A glycine in a loop just past the end of a helix is the most distinctive residue of this site on bacterial monogalactosyldiacylglycerol synthase. With no side chain in the way, its backbone lies open to hydrogen bonds from the binder, a 116-residue nanobody. Every structure and outcome below is a computed prediction, and none has been checked at the bench.

The target sequence, possibly one domain of the enzyme: MPKLYNATTGAELGEITDEQLEFLQDQLEEESAEDQDYYINQETLEYFAEQGADRALIDLLQAALAGRAEIDIRWD

The starting nanobody: EVQLVESGGGLVQPGRSLTLSCAASGFSVELNAMGWYRQAPGKQRELVAAIYREYLLYADSVKGRFTISRDNAKNSIYLQMNSLRPEDTALYYCAATDFETYENYWGQGTQVTVSS

Structure prediction before any mutation:
Amino acid sequence: MPKLYNATTGAELGEITDEQLEFLQDQLEEESAEDQDYYINQETLEYFAEQGADRALIDLLQAALAGRAEIDIRWD
Amino acid sequence: EVQLVESGGGLVQPGRSLTLSCAASGFSVELNAMGWYRQAPGKQRELVAAIYREYLLYADSVKGRFTISRDNAKNSIYLQMNSLRPEDTALYYCAATDFETYENYWGQGTQVTVSS
């Protein structure tokens, strides 16, 4: 199972499905190929919802944002 | 007015337990994302645990020892801290994102000191 991380702190955010990873790759890697850390804020999550991201992925990222304006994420 | 008020901190010996509480007013803990952060002297504030709907997140350093929970009837979240270690010594903050306004809120913090 792919794992999602906070890129700044290294903290594991959780395991995600291959389908959830594919969604993130489609939205994020096509927009930026220069590095592997991707910026996430509330506007990003609204956009993901409009693009059909499943609820579990959105909820995981909302929890990761608790109290913060933004985070950077990565996967491996 | 949104307020987050932490309580339950104190001085404890290594290996003991504490429960921190965060009482919220002015918004719903059920409908929003909530988290516990900590900051030790000279270090950056770090996420300890977060909760949103069914999702729970924990820092690697506390997995298996700390448990975040939510009581919607009391509009509060908790942090059960077991097997405390000296490196858990920090000022612990409750934090939230209010999805009605998209504003972020922080409490004043409660001190946890783990020492012999």

Numbering runs sequentially along each chain and follows no antibody scheme. In the starting model, the binder's CDR2 lies against the target helix carrying D59, L60, Q62, A63 and A64. The target loop that follows, A66 to R68, meets A33 of CDR1, T97 and N104 of CDR3, and the framework residues Y37 and W106. Every mutation is on the binder, and each round is made from and compared with the running best, initially this design.

Round 1 pairs Y52M with L57V, which is predicted to destabilize the complex severely. Both sit in CDR2, where Y52 lies across the target's D59, Q62 and A63, and L57 rests against its L13, A63 and A64. Methionine gives up a flat ring and valine shortens the reach, so packing may suffer at both spots. The variant has no reliable bound structure, and the blame cannot be divided between the mutations.

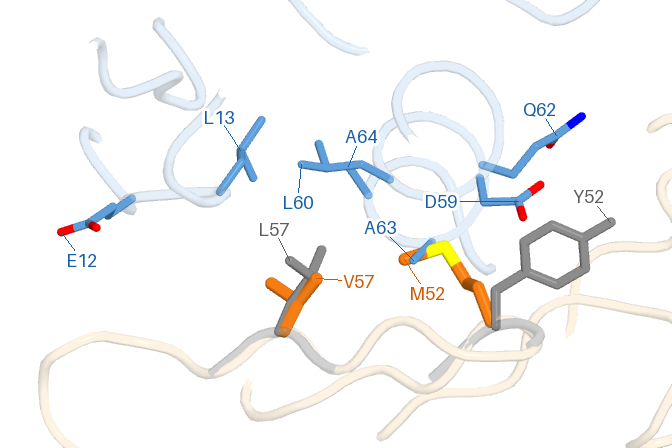
Y52M and L57V laid onto the earlier pose, with old side chains gray, new ones orange, and target residues including L13, D59, Q62, A63 and A64 blue. Each close-up shows one of several predicted models, with close polar atoms joined by dashes; the description keeps to bonds found in a majority of the models.

In round 2, Y52D makes the binder far less sticky in the model, which cannot place it with confidence. Aspartate removes the ring that covers the target's D59, Q62 and A63 and would put a negative charge beside D59. Lost packing and repulsion are both plausible causes.

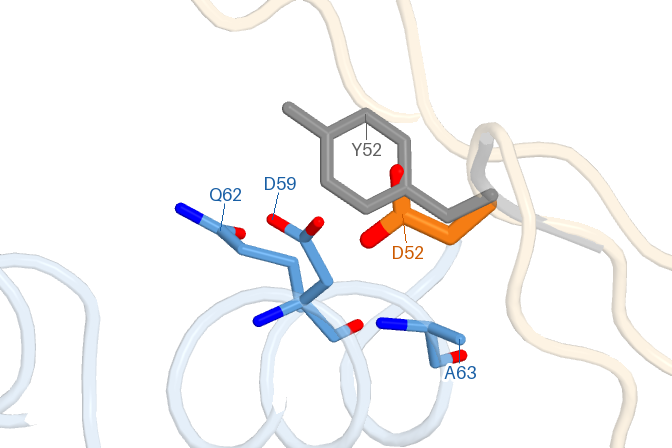
Y52D laid onto the earlier pose, beside target D59, Q62 and A63.

Round 3 tries T97S in CDR3, which is predicted to strengthen binding. Threonine hydrogen-bonds to the backbone of the target's G67, while serine keeps that bond and also reaches the backbone of L65. Dropping the methyl group may give the hydroxyl more freedom to line up with the end of the helix. This variant becomes the running best.

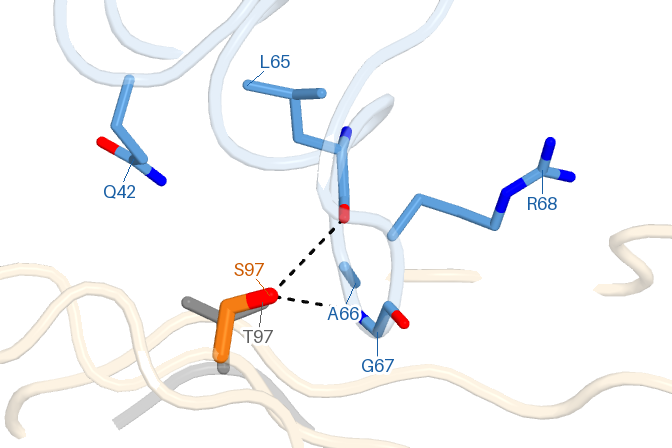
T97S with target Q42 and the stretch from L65 to R68.

Round 4 is S97L, and the computed call is far worse. Leucine has no hydroxyl to offer the backbone of the target's L65 and G67, and no convincing complex emerges. A larger, greasy side chain probably crowds the loop while leaving its polar groups without a partner, so S97 stays.

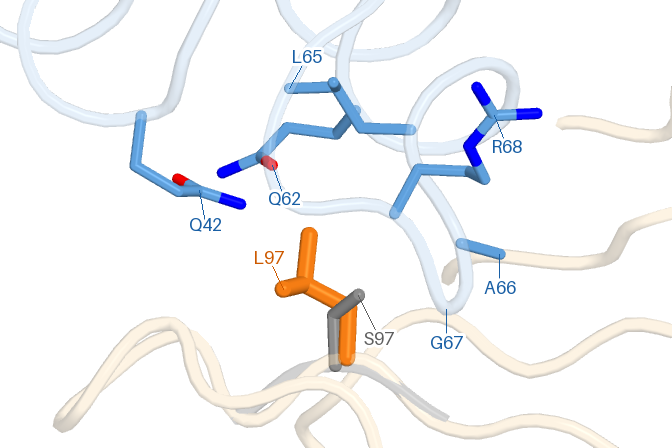
S97L laid onto the earlier pose, near target Q42, Q62 and L65 to R68.

Round 5, L57R, greatly destabilizes the modelled complex. The binder's leucine sits on a nonpolar patch formed by the target's L13, A63 and A64. The arginine variant's placement is too uncertain to read, but burying a long, charged side chain on that patch would likely be costly.

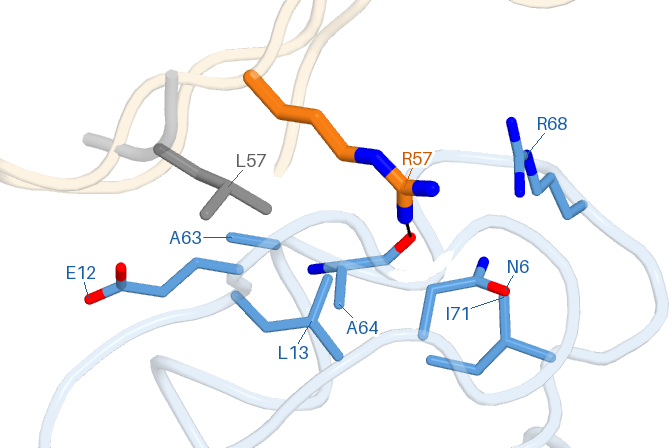
L57R among target residues including E12, L13, A63 and A64.

With A50W in round 6, the binder is expected to be much less sticky. A50, in CDR2, touches the target's A63, and contact between alanines implies that the backbones are close. Tryptophan presumably holds the surfaces apart, which would explain why no dependable binding mode is found.

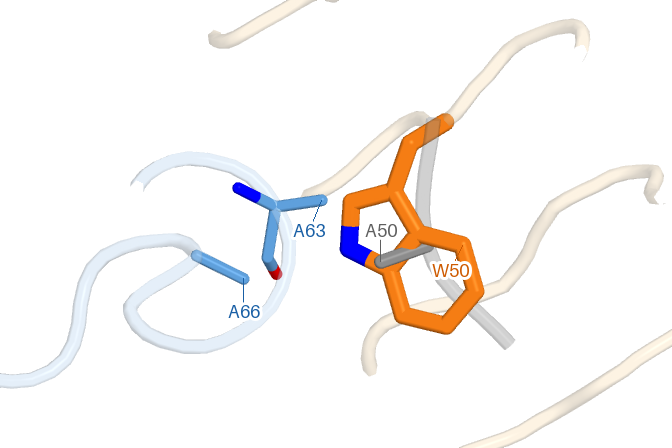
A50W with target A63 and A66.

Round 7 combines G35V and Y55W and is predicted to weaken binding sharply. G35 in CDR1 only grazes the target's A66, while Y55 in CDR2 lies against the target's D59 and L60 and hydrogen-bonds to the backbone of L13. Both mutations add bulk, and tryptophan also lacks the tyrosine hydroxyl. With no trustworthy structure of the variant, either or both could be responsible.

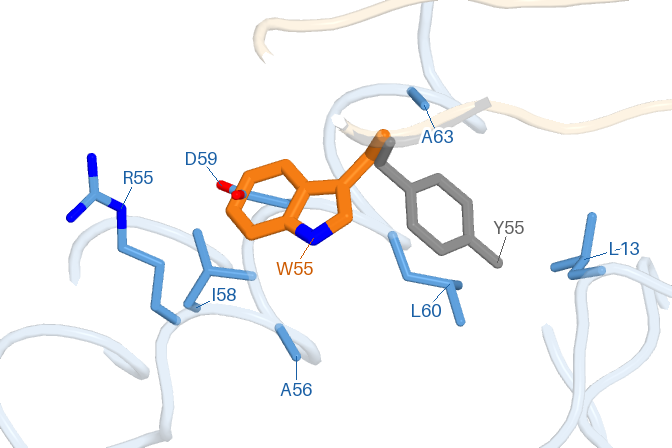
Y55W laid onto the earlier pose, with target residues including L13, D59, L60 and A63.

For round 8, A50L, the model's verdict is far worse. The close contact with the target's A63 gives way to a complex that cannot be modelled reliably. Leucine is nonpolar like alanine and much smaller than tryptophan, so the likely lesson is that even moderate bulk is too much here.

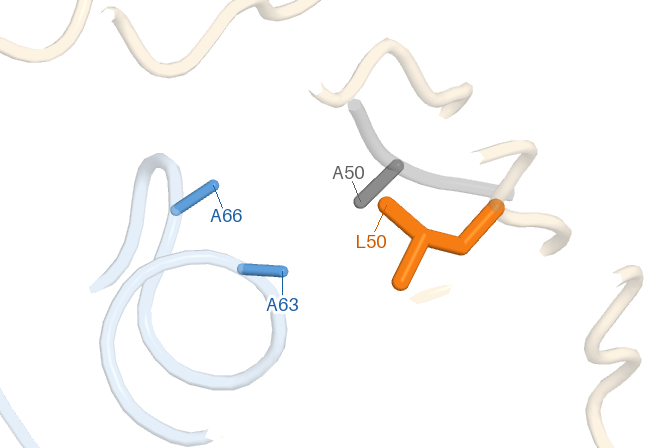
A50L with target A63 and A66.

Round 9 makes M34V in CDR1 and leaves the predicted stability about unchanged. Methionine and valine alike only brush the target's A66, as fits a position that usually points into the nanobody's own core. The binder's R53 picks up packing against the target's D59, but with no clear benefit, and the mutation is not kept.

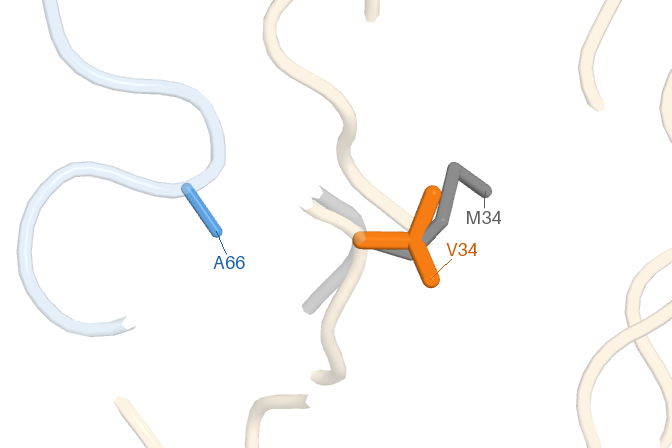
M34V beside target A66.

In round 10, L57P renders the modelled binder far less sticky, with no well-defined position on the target. Proline cannot match leucine's reach toward the target's L13, A63 and A64. It also removes a backbone NH and restricts the chain, so it may distort this part of CDR2.

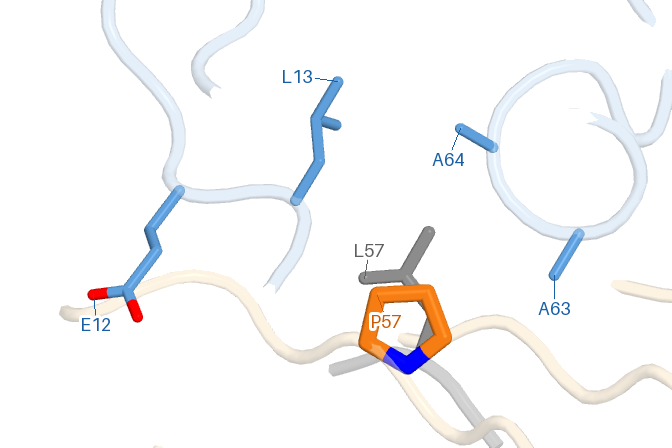
L57P with target E12, L13, A63 and A64.

Round 11 brings F99L in CDR3, which is predicted to tighten binding. In the running best, phenylalanine leans on the target's Q42, whereas leucine settles against Q62 on the helix. The binder's A33 also gains contact with Q62, and its R53 with D59. The smaller, more flexible side chain may let the binder seat more closely along the helix. F99L joins T97S in the running best.

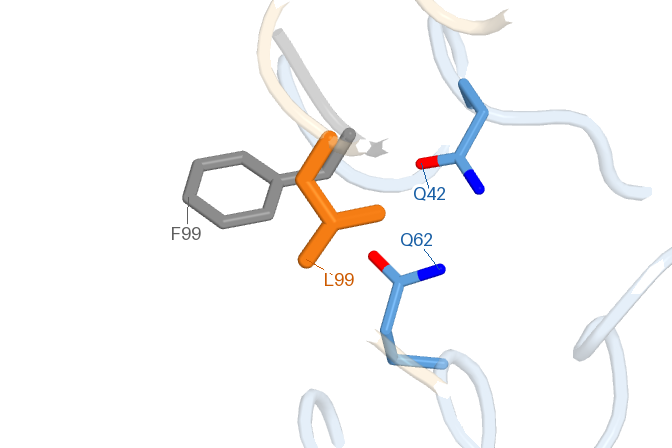
F99L with target Q42 and Q62.

Round 12 is A33R, and the computed call is much worse. This CDR1 alanine nestles against the target's Q62 and A66, where the helix turns into the loop. No credible complex is found with arginine, most likely because there is no room for its length or its charge.

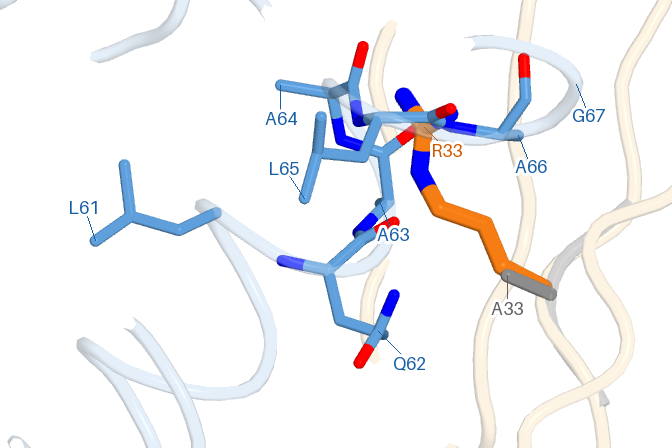
A33R laid onto the earlier pose, along target L61 to G67.

Round 13 repeats M34V, now alongside L99, and the modelled complex is about as stable as before. Either side chain again makes only glancing contact with the target's A66. The position seems to contribute little to the interface, and the running best retains M34.

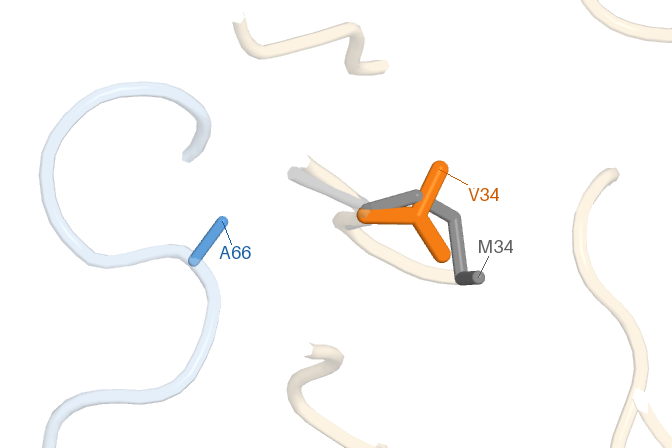
M34V and target A66.

With G35W in round 14, predicted stickiness falls steeply. Glycine makes only marginal contact with the target's A66, which could be mistaken for an invitation to fill a gap. The tryptophan variant yields no reliable arrangement, suggesting that any space there is far too small for an indole ring.

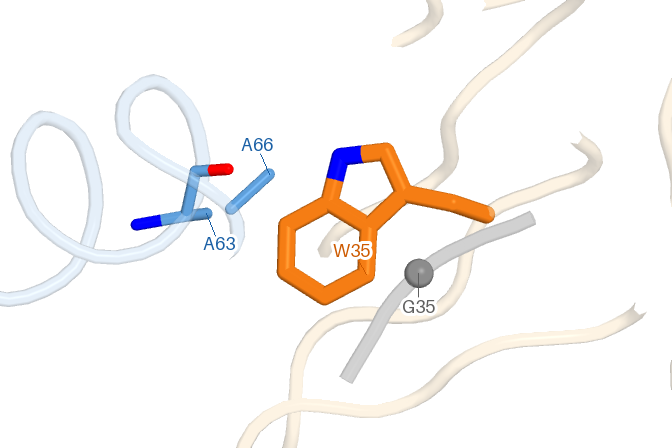
G35W with target A63 and A66.

Round 15 tests G35T, which is predicted to weaken binding drastically. Even this modest side chain near the target's A66 leaves the binder without a convincing fit. Glycine may be needed to let the loop approach, or to preserve the binder's own local structure. That makes the similarly shaped valine of round 7 a reasonable suspect, though it does not clear Y55W.

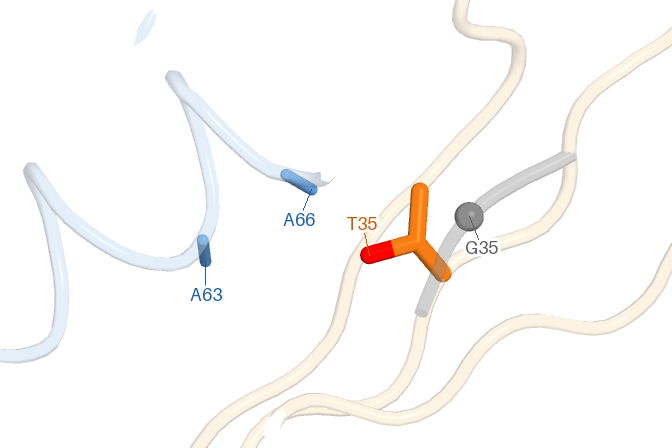
G35T with target A63 and A66.

For round 16, R53E in CDR2, the model's verdict is worse. Arginine forms a salt bridge with the target's D59 and lies against both D59 and the like-charged R55. Glutamate might seem a good partner for R55, but it makes no such pairing and only skims D59. Losing the bridge and its packing apparently outweighs any relief from repulsion. New contacts from the binder's L57 to the target's A63, and from its D60 to the target's E12, do not compensate.

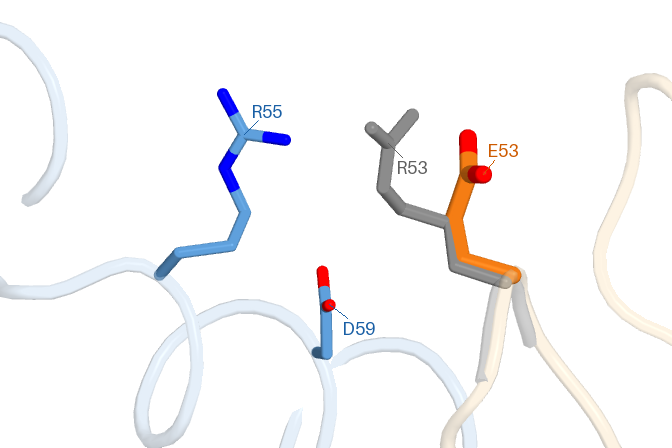
R53E with target R55 and D59.

Round 17 puts A33L together with R53Y and strongly destabilizes the computed complex, leaving its geometry unresolved. Leucine adds bulk where alanine fits against the target's Q62 and A66, and tyrosine cannot form arginine's salt bridge to D59. The earlier single mutations at these positions make both explanations plausible, but this pair does not separate them.

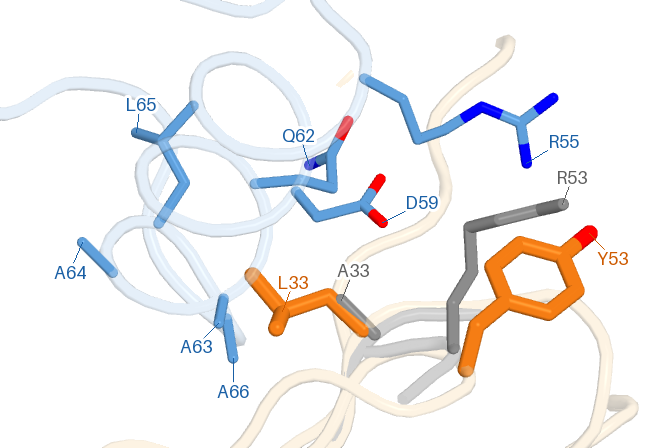
A33L and R53Y laid onto the earlier pose, with target residues including R55, D59, Q62 and A66.

In round 18, Y55A and S97T together make the binder stickier in the model. Alanine still touches the target's D59 but gives up tyrosine's contact with L60 and its hydrogen bond to the L13 backbone. Threonine keeps the bond to the target's G67 backbone, serine's only hydrogen-bond partner at this stage, and the binder's framework K63 regains a salt bridge to the target's E12.

The contacts at the mutated positions do not explain the gain. It is tempting to credit Y55A, since serine beats threonine in round 3, but the background has changed and neither mutation is tried alone in it. Both go into the running best.

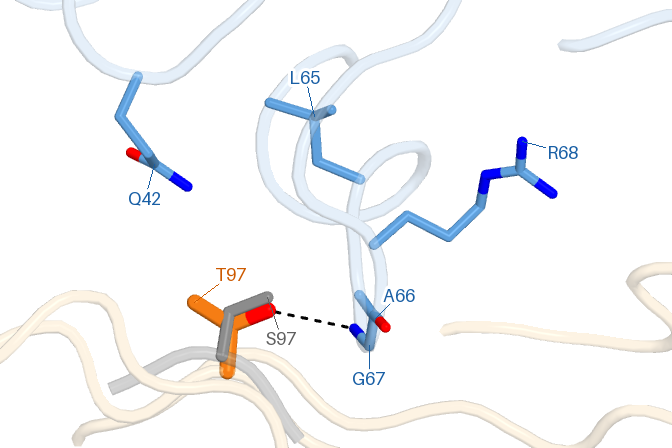
S97T with target Q42 and the stretch from L65 to R68.

Round 19 tries L57F, which is predicted to weaken binding. Leucine contacts the target's L13 and A64, while phenylalanine keeps L13 but trades A64 for A11. The binder's framework L47 picks up A64 without making up the difference. The ring seems to suit the patch in chemistry but less well in shape, so L57 stays.

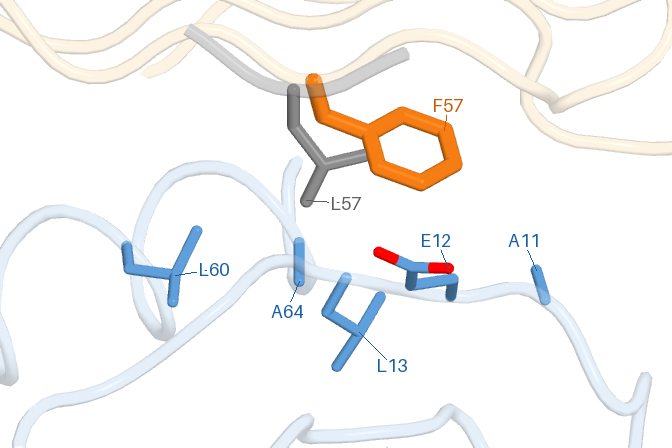
L57F with target A11, E12, L13, L60 and A64.

The best design overall is the one from round 18: EVQLVESGGGLVQPGRSLTLSCAASGFSVELNAMGWYRQAPGKQRELVAAIYREALLYADSVKGRFTISRDNAKNSIYLQMNSLRPEDTALYYCAATDLETYENYWGQGTQVTVSS

It differs from the start by Y55A and F99L, since position 97 is back to threonine. Its predicted binding is far better than that of the starting design, although the modelled interface is only moderately confident.

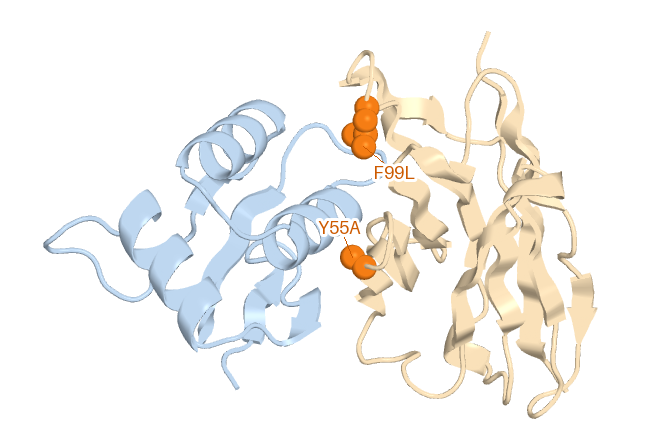
The whole final complex, with the target pale blue, the binder pale orange, and the side chains that differ from the start as orange spheres.

The predictions favor a binder that stays small where the target's helix ends. That means alanine at binder positions 33 and 50 and glycine at 35, facing the target's Q62, A63 and A66. Around this center, they favor the aromatic Y52 across the helix, a positive R53 paired with the target's D59, and leucine at 57 on the patch around the target's L13 and A64. Leucine is preferred to phenylalanine at 99, and position 55 does not appear to need a ring.

At the target's loop, the models favor hydrogen bonds to the backbone, with a small hydroxyl side chain, serine or threonine, at binder position 97. The binder's Y37, N104 and W106 also bond to that backbone, while its Y102 and K63 reach the target's E46 and E12, though none of these binder positions is varied here. The changes to avoid, on these predictions, are added bulk at 33, 35 or 50, an acidic residue at 52 or 53, a large nonpolar side chain at 97, and arginine, proline or, less severely, phenylalanine at 57.